# Side-chain swaps in an antibody against a Celeribacter monooxygenase

The starting design was an antibody Fv modelled against an antibiotic biosynthesis monooxygenase from Celeribacter. Every structure and binding outcome described here was predicted by computer, and none was measured in the laboratory.

Target: MNIQMIETVIFQLAEGATETDLAARAQDLEAYFLTFPGYLGRALYKREDGNWVDQISWADQATMEACDAGFRDHPAAAPYMALVKPESVIMHRTPPIFAKAADLEAA

Starting design: VH: QITLKESGPTLVKPTQTLTLTCTVSGFSVSSNYVNWIRQPPGKALEWLGVILPSGNTRYNAAFMSRLTITKDNSKNQVVLTMNNMDPVDTATYYCARLIGNIWETQLDYWGQGTLVTVSS VL: DIQMTQSPSSLSASVGDRVTITCKASQDNVWFVAWYQQKPGKAPKLLIYDTVNRHTGVPDRFSGSGYGTDFTFTISSLQPEDIATYFCQQDQFYPWTFGQGTKLEIK

The predicted pose of the binder on its target:
């Protein structure tokens, strides 16, 4: 597994949005991400300060860009984005200087 | 200072191939999205397509059979090629930068445009 | 394809007036609409992105709102320099599509 890009979205929930809804809408998007061979993994979690983080690992920049370019066109996108306070969004796309995944199949 | 400038022929004949070049300054085509949009006289703007930093493209299906967008990262240029031109393709052609993330999609800088007339 | 239908096609107003231009999408679940200003002989200039956000340097008299099918662009107090044609655009579903424009004149 060779992670070349980490994509990180930091945000607050929109008024009236719940953690249960966010998890469900994130799951709906998983089918979209799985269509990209360079999609390596995703974690959605809440920080101690109450902000949420959706973090995605990519095998290459081109696949990340293609996924992002088609994102809004996918029917699961708008319902997910509706749970997010748009003015709170901070987005980073950066190569890691160190990234490893444990080989759980070898255990 | 961010600029885009379209250049190429202003008159083409029906059936000929149009080639337009977008030369950009103030940002790199190797790390930014560039779109082509046209405006027929007195009509709405029409989105033609986009080229991604990777060189991948996405086209408006109405044009994709005769449309190619390419780029040269070293010259900081994006090239539109449109085959089999017809008088209905007479329009002002623009290139525009897209800020390319899902949360802040913006066609934030446009070239001045170039009028291409298609007539015999 | 989503059609974006603008109204009115033209309007005339006095300096200081509140101006409202509307844009109607031909299908539901449209979230992301941009608004542009184009002066004669000039390129379009982005004013509003993602329905509600002002682009950097855009005066706060310009605003946008809407959801679903109905989108509104407002100039709260018209200035002489606001003479232009204004366009809406949806940038959610491919192909991206633009309204026909509204020509704004000062009385």
């Amino acid at each position: 597994m060779n992670i070349q890009m980490i994509e990180t979205v930091i945000f607050q929930l929109a008024e009236g949005a719940t953690e249960t809804d966010l998890a469900a809408r994130a799951q709906d998007l998983e089918a979209y991400f799985l269509t990209f061979p360079g999609y390596l993994g995703r974690a959605l979690y809440k920080r101690e300060d109450g902000n949420w983080v959706d973090q995605i690992s990519w095998a290459d920049q081109a696949t990340m860009e293609a996924c992002d370019a088609g994102f809004r066109d996918h029917p699961a996108a708008a319902p997910y984005m509706a749970l997010v306070k748009p003015e709170s969004v901070i987005m980073h796309r950066t190569p890691p200087i160190f990234a490893k995944a444990a080989d759980l199949e070898a255990a | 200072q961010i600029t885009l400038k379209e250049s190429g022929p202003t008159l083409v004949k029906p059936t000929q191939t149009l080639t337009l070049t977008c030369t950009v300054s103030g940002f790199s085509v190797s790390s930014n999205y560039v779109n082509w949009i046209r405006q027929p006289p007195g009509k709405a703007l029409e989105w033609l397509g986009v080229i991604l930093p990777s060189g991948n493209t996405r086209y408006n299906a109405a044009f994709m059979s005769r449309l190619t967008i390419t780029k040269d990262n070293s010259k900081n240029q994006v090239v539109l090629t449109m085959n089999n031109m017809d008088p209905v393709d007479t329009a002002t052609y623009y290139c525009a930068r897209l800020i390319g993330n899902i949360w802040e999609t913006q066609l934030d800088y446009w070239g001045q445009g170039t009028l291409v007339t298609v007539s015999s | 394809d989503i059609q974006m239908t603008q109204s009115p096609s033209s309007l005339s107003a006095s300096v200081g007036d509140r101006v409202t231009i509307t844009c109607k999408a031909s299908q539901d679940n449209v979230w992301f609409v941009a608004w542009y200003q184009q002066k004669p002989g000039k390129a379009p200039k982005l004013l509003i992105y993602d329905t509600v956000n002002r682009h950097t340097g855009v005066p706060d008299r310009f605003s946008g709102s809407g959801y679903g099918t109905d989108f509104t662009f407002t100039i709260s107090s018209l200035q002489p320099e606001d003479i232009a044609t204004y366009f809406c655009q949806q940038d959610q579903f491919y192909p991206w599509t633009f309204g026909q424009g509204t020509k704004l004149e000062i009385k």

Residues are numbered sequentially along each chain, without an antibody numbering scheme. Antibody residues carry the label VH or VL, and unlabelled residues belong to the target.

The Fv lay across a largely helical stretch of the target. CDR-H2 met A62 and E65, while CDR-H3 reached past F71 toward the strand residues V9, M91 and R93. On the light-chain side, CDR-L1 covered A78, M81 and A82, CDR-L3 ran alongside A69 and D73, and VL D50 and VL D91 formed salt bridges with R72. Each variant was built on the best design so far, the incumbent, and compared with it.

## The CDR-H3 loop

The first variant combined VH G100→I + VH E104→V. The glycine had made a backbone hydrogen bond to target R93, and the glutamate had only grazed R72. The variant outperformed the starting design in silico and became the incumbent.

The isoleucine rested against D68 and A69, while the valine stayed at the fringe of R72. Nearby, VH Y33 engaged E65 and VH L52 reached A66, although VH S54 and VH I102 lost backbone hydrogen bonds and the latter left D68. Covering the helix with a side chain where glycine had none may have helped, but the gain cannot be assigned to either swap alone.

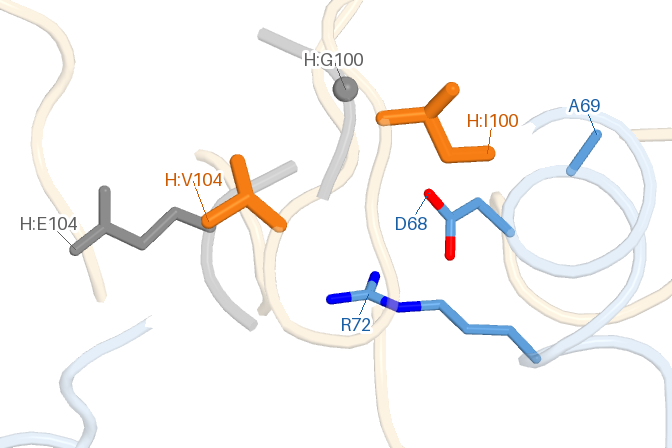
VH G100→I + VH E104→V beside target D68, A69 and R72, with old side chains in gray, new ones in orange and target residues in blue. In every panel, a dashed line is a polar contact in that particular model; the text counts only contacts that most of the models share.

VH W103→L replaced a tryptophan that sat among target V9, M81, V84 and V89 and hydrogen-bonded through its backbone to R72. This variant ranked far worse than the incumbent and could not be placed reliably on the target. Leucine is hydrophobic too, but it probably could not span a patch that suited the broad indole ring.

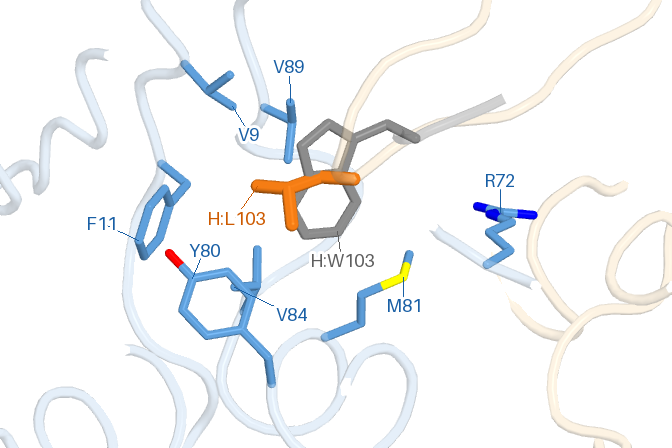
VH W103→L with target V9, F11, R72, Y80, M81, V84 and V89.

VH I100→N put an amide in place of the isoleucine lying against target D68 and A69. The variant was predicted to bind far worse, and its position on the target was uncertain. Since the two side chains are similar in size, polarity is the likelier cause: the methyl group of A69 offers an amide nothing to replace its hydrogen bonds to water.

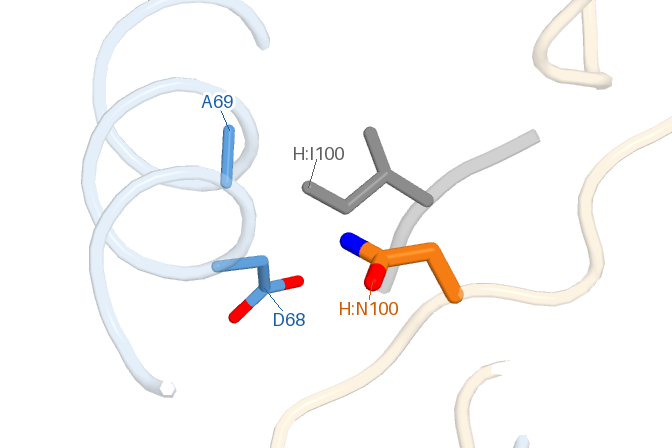
VH I100→N next to target D68 and A69.

## CDR-L3 along the helix

VL Y94→H changed a tyrosine that touched target A69 and D73, hydrogen-bonding to the backbone of A69 and, through its own backbone, to D73. It underperformed in silico by a wide margin, leaving no trustworthy binding geometry. The shorter histidine probably could neither reach the A69 backbone as the tyrosine hydroxyl did nor cover as much of the helix.

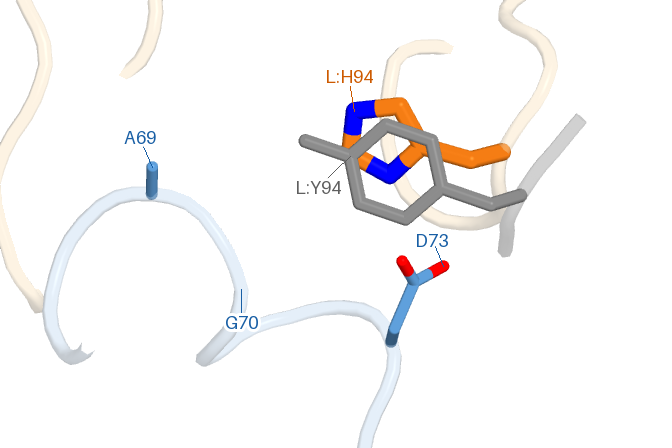
VL Y94→H beside target A69, G70 and D73.

VL Q92→F altered a glutamine that lay against target R72 and shared a main-chain hydrogen bond with D73. The result was far inferior by the score, and no dependable complex emerged. Although phenylalanine has the same backbone groups, its rigid ring may have fitted poorly beside R72 and displaced the loop.

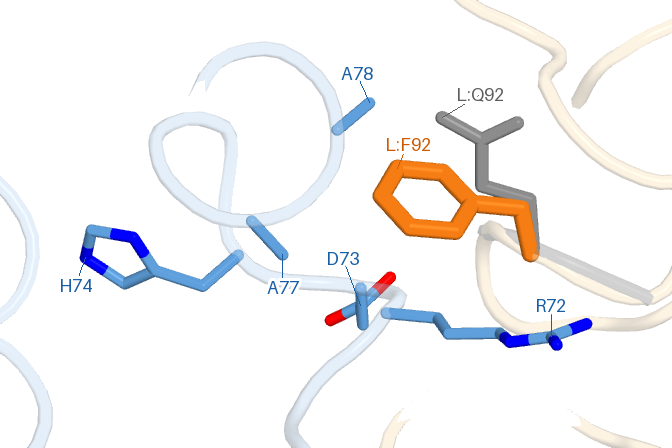
VL Q92→F laid onto the incumbent's pose, with target R72, D73, H74, A77 and A78.

## The surface around target M81 and M91

VH W103→V put a small branched side chain where tryptophan contacted target V9, M81, V84 and V89. It ranked far worse. The valine still touched V9, V84 and V89 and kept the backbone bond to R72, but it fell short of M81. New hydrogen bonds from VH S54 to E65 and VH I100 to R93 did not make up the difference. Together with the leucine result, this suggests that the patch needs bulk as well as hydrophobicity.

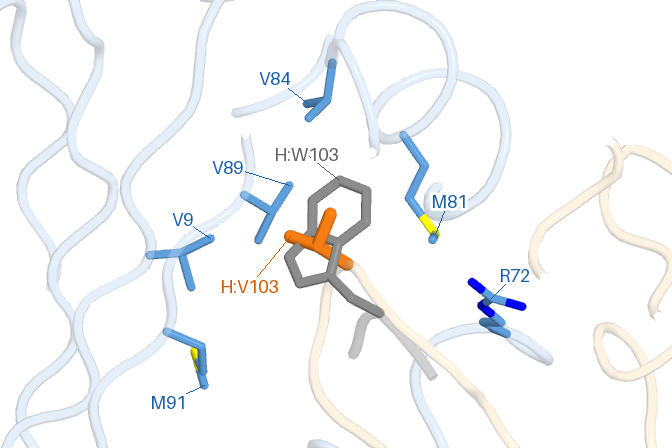
VH W103→V among target V9, R72, M81, V84, V89 and M91.

VL F32→Y added a hydroxyl to the ring resting on target R72 and M81. The variant was predicted to bind worse. Tyrosine touched the same residues, so the contacts do not explain the loss, though partly burying an unpaired hydroxyl is one possible cost.

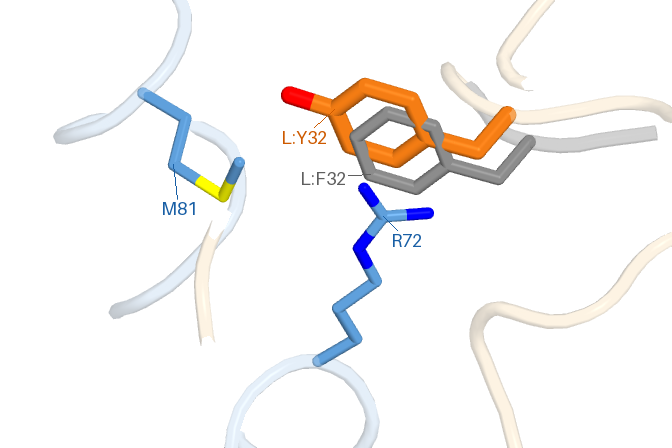
VL F32→Y against target R72 and M81.

VH N101→T exchanged one small polar residue for another at a position touching target M91. The two designs ranked about the same, and the incumbent stayed. Threonine kept the M91 contact, VH I102 reached E7 and VH W103 reached M91, while VH I100 slipped off D68. These shifts apparently cancelled out or mattered little.

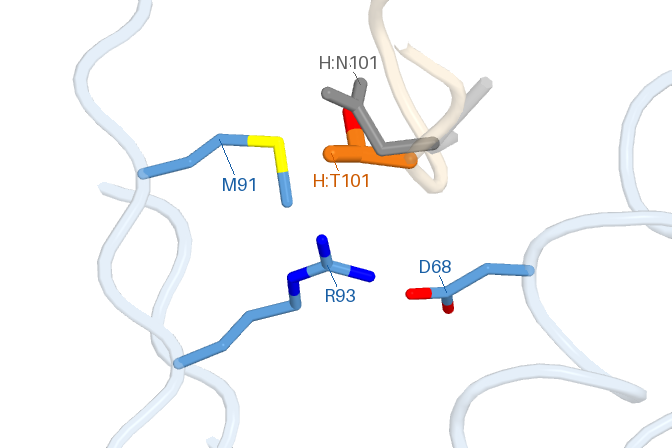
VH N101→T near target D68, M91 and R93.

## The heavy-chain loops around target E65

In VH Y33→I + VH S54→A, the outgoing tyrosine had leaned on target E65 and hydrogen-bonded to its backbone, and the serine had touched A62. The pair was roughly level with the incumbent by the score and was not kept. Isoleucine made no lasting contact, whereas alanine stayed on A62 and gained a backbone hydrogen bond to E65. Either both swaps were mild or one offset the other.

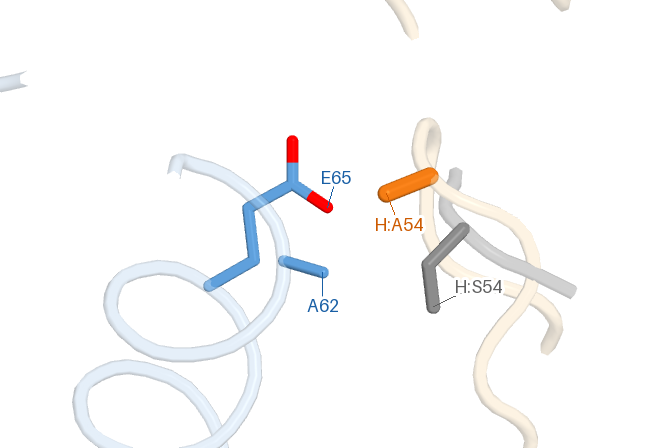
VH S54→A with target A62 and E65.

VH L52→V shortened a side chain that lay over target E65 and A66. The variant underperformed badly in silico, with no convincing placement on the target. Valine branches closer to the backbone and may have been unable to reach the helix.

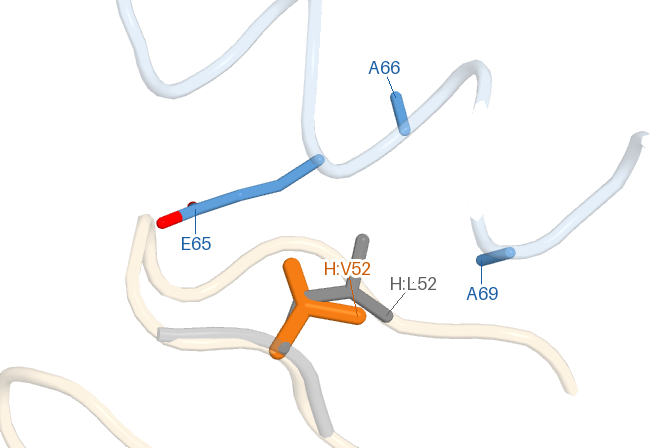
VH L52→V laid onto the incumbent's pose, with target E65, A66 and A69.

VH P53→S replaced the neighbouring proline, which also rested on target E65. This variant ranked better and became the incumbent. The serine hydrogen-bonded to E65, and VH Y33 moved its hydrogen bond from that residue's backbone to its side chain. Giving the carboxylate hydroxyl partners plausibly outweighed the packing lost between VH L52 and A66 and between VH I100 and D68.

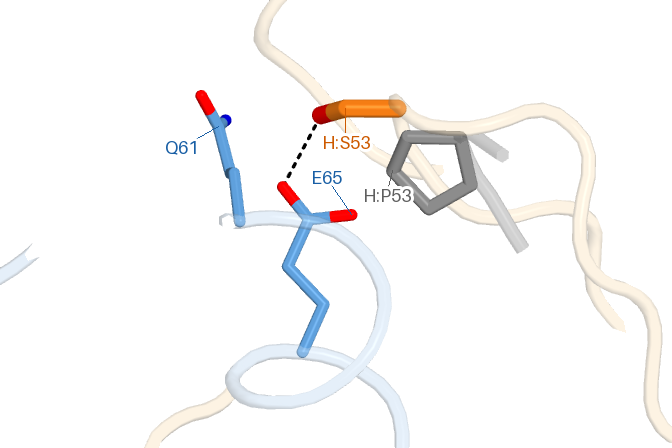
VH P53→S beside target Q61 and E65.

## The CDR3 loops, from the strands to target R72

VH N101→G + VL Y94→K changed both chains. The asparagine by now touched target M91 and R93, and the tyrosine held its packing and hydrogen bonds at A69 and D73. The variant was predicted to bind far worse and gave no reliable arrangement. Losing the tyrosine could account for this, as the histidine swap suggested, but glycine may also have loosened CDR-H3, and the effects cannot be separated.

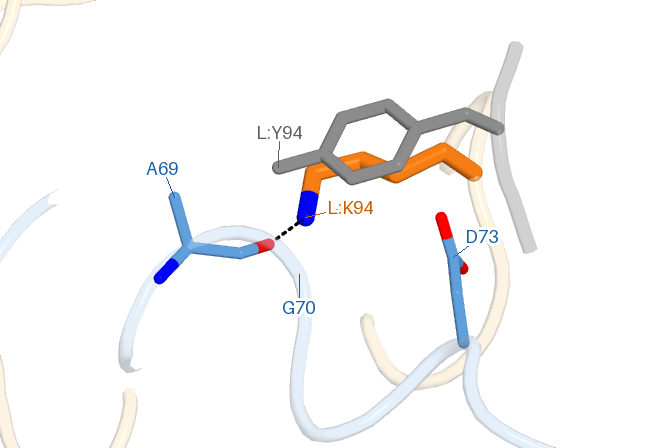
VL Y94→K with target A69, G70 and D73.

VH I102→M put a longer, unbranched side chain where isoleucine touched target E7 and F71. It was superior by the score and took over as the incumbent. Methionine retained those contacts and extended to F33, I56, D68 and M91, while VH W103 settled against Y80. Its flexible chain seems to have reached into a mostly hydrophobic recess between the helices and strands.

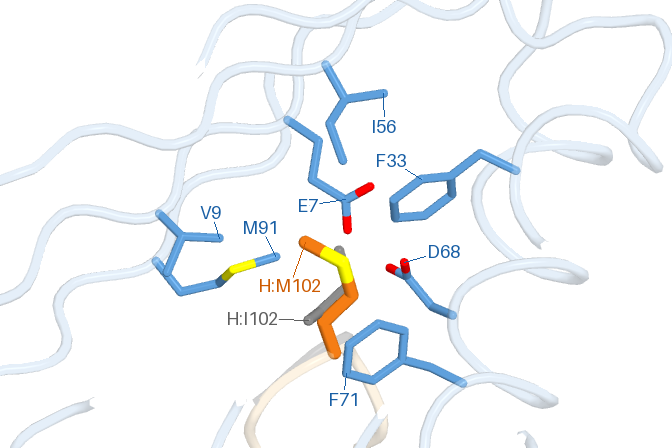
VH I102→M among target E7, V9, F33, I56, D68, F71 and M91.

VL D91→W exchanged an aspartate, salt-bridged to target R72, for a large aromatic residue. It ranked far worse, and the modelled complex was too uncertain to interpret. Tryptophan can stack on arginine, but here the lost charge, the added bulk or both probably cost more than stacking could return.

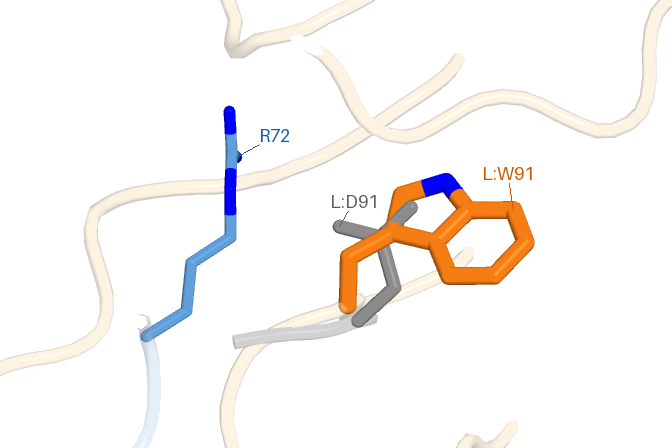
VL D91→W beside target R72.

VH N101→L placed a nonpolar side chain of similar size where asparagine met target M91 and R93. The variant underperformed the incumbent in silico. Leucine touched the same residues, but VH M102 lost its contact with M91. Since threonine had been tolerated earlier, this position may prefer a compact polar residue that leaves its neighbour undisturbed.

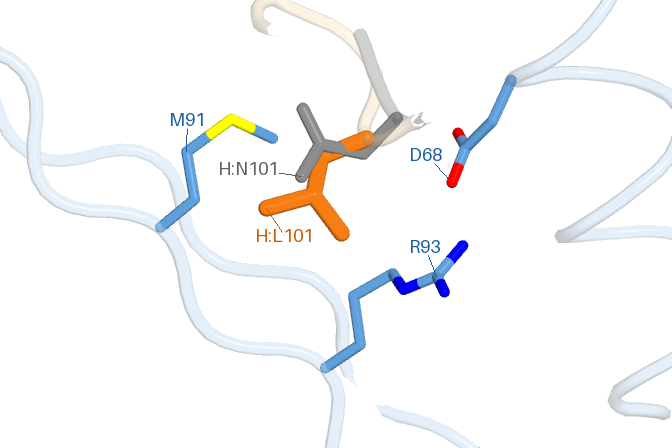
VH N101→L near target D68, M91 and R93.

VL Q92→K replaced the glutamine that flanked target R72 and bonded, backbone to backbone, with D73. It was far inferior by the score, with no clear way of sitting on the target. Lysine may have been repelled by R72, but neutral phenylalanine had also fared poorly, so glutamine's particular shape and polarity probably mattered.

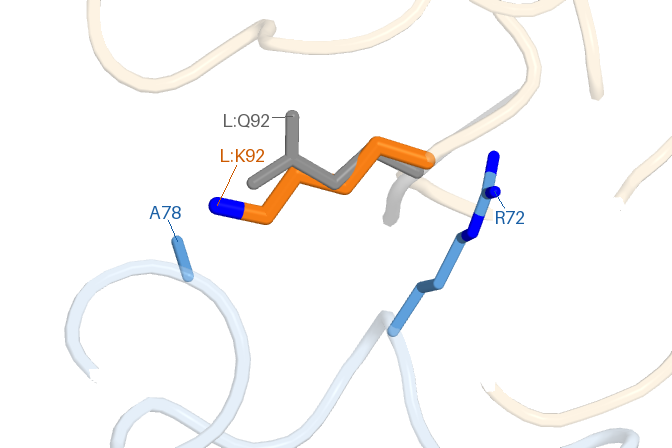
VL Q92→K with target R72 and A78.

## The interface as a whole

The best design overall carried VH P53→S + VH G100→I + VH I102→M + VH E104→V, with VL unchanged. It ranked far better than the starting design, and its interface was predicted with moderate confidence.

Final design: VH: QITLKESGPTLVKPTQTLTLTCTVSGFSVSSNYVNWIRQPPGKALEWLGVILSSGNTRYNAAFMSRLTITKDNSKNQVVLTMNNMDPVDTATYYCARLIINMWVTQLDYWGQGTLVTVSS VL: DIQMTQSPSSLSASVGDRVTITCKASQDNVWFVAWYQQKPGKAPKLLIYDTVNRHTGVPDRFSGSGYGTDFTFTISSLQPEDIATYFCQQDQFYPWTFGQGTKLEIK

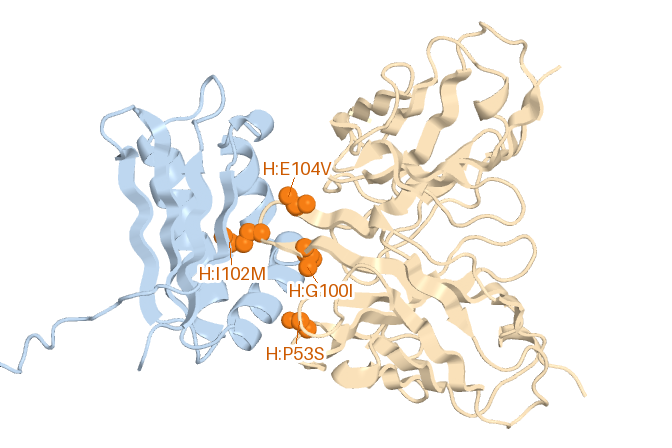
The whole final complex, with the target in pale blue, the antibody in pale orange and side chains that differ from the start as orange spheres.

Against this target, the predictions favor a CDR-H3 that fills the hydrophobic surface between helices and strands. That means tryptophan at VH 103 against V9, M81, V84 and V89, a long, flexible methionine at VH 102 reaching F33 and I56, and a nonpolar side chain such as isoleucine at VH 100 over A69. VH 101 suits a small polar residue, either asparagine or threonine.

Around this core, they favor matched partners for the helix: leucine at VH 52 and a hydrogen-bonding serine at VH 53 for E65, aspartate at VL 91 and phenylalanine at VL 32 for R72, and glutamine at VL 92 and tyrosine at VL 94 along the stretch from A69 to D73. VL D50 also paired with R72 but was never varied. The changes they weigh most heavily against are shrinking VH W103 or VH L52, putting a polar amide at VH 100, giving up the tyrosine at VL 94, and bringing bulky or positively charged CDR-L3 side chains up against R72.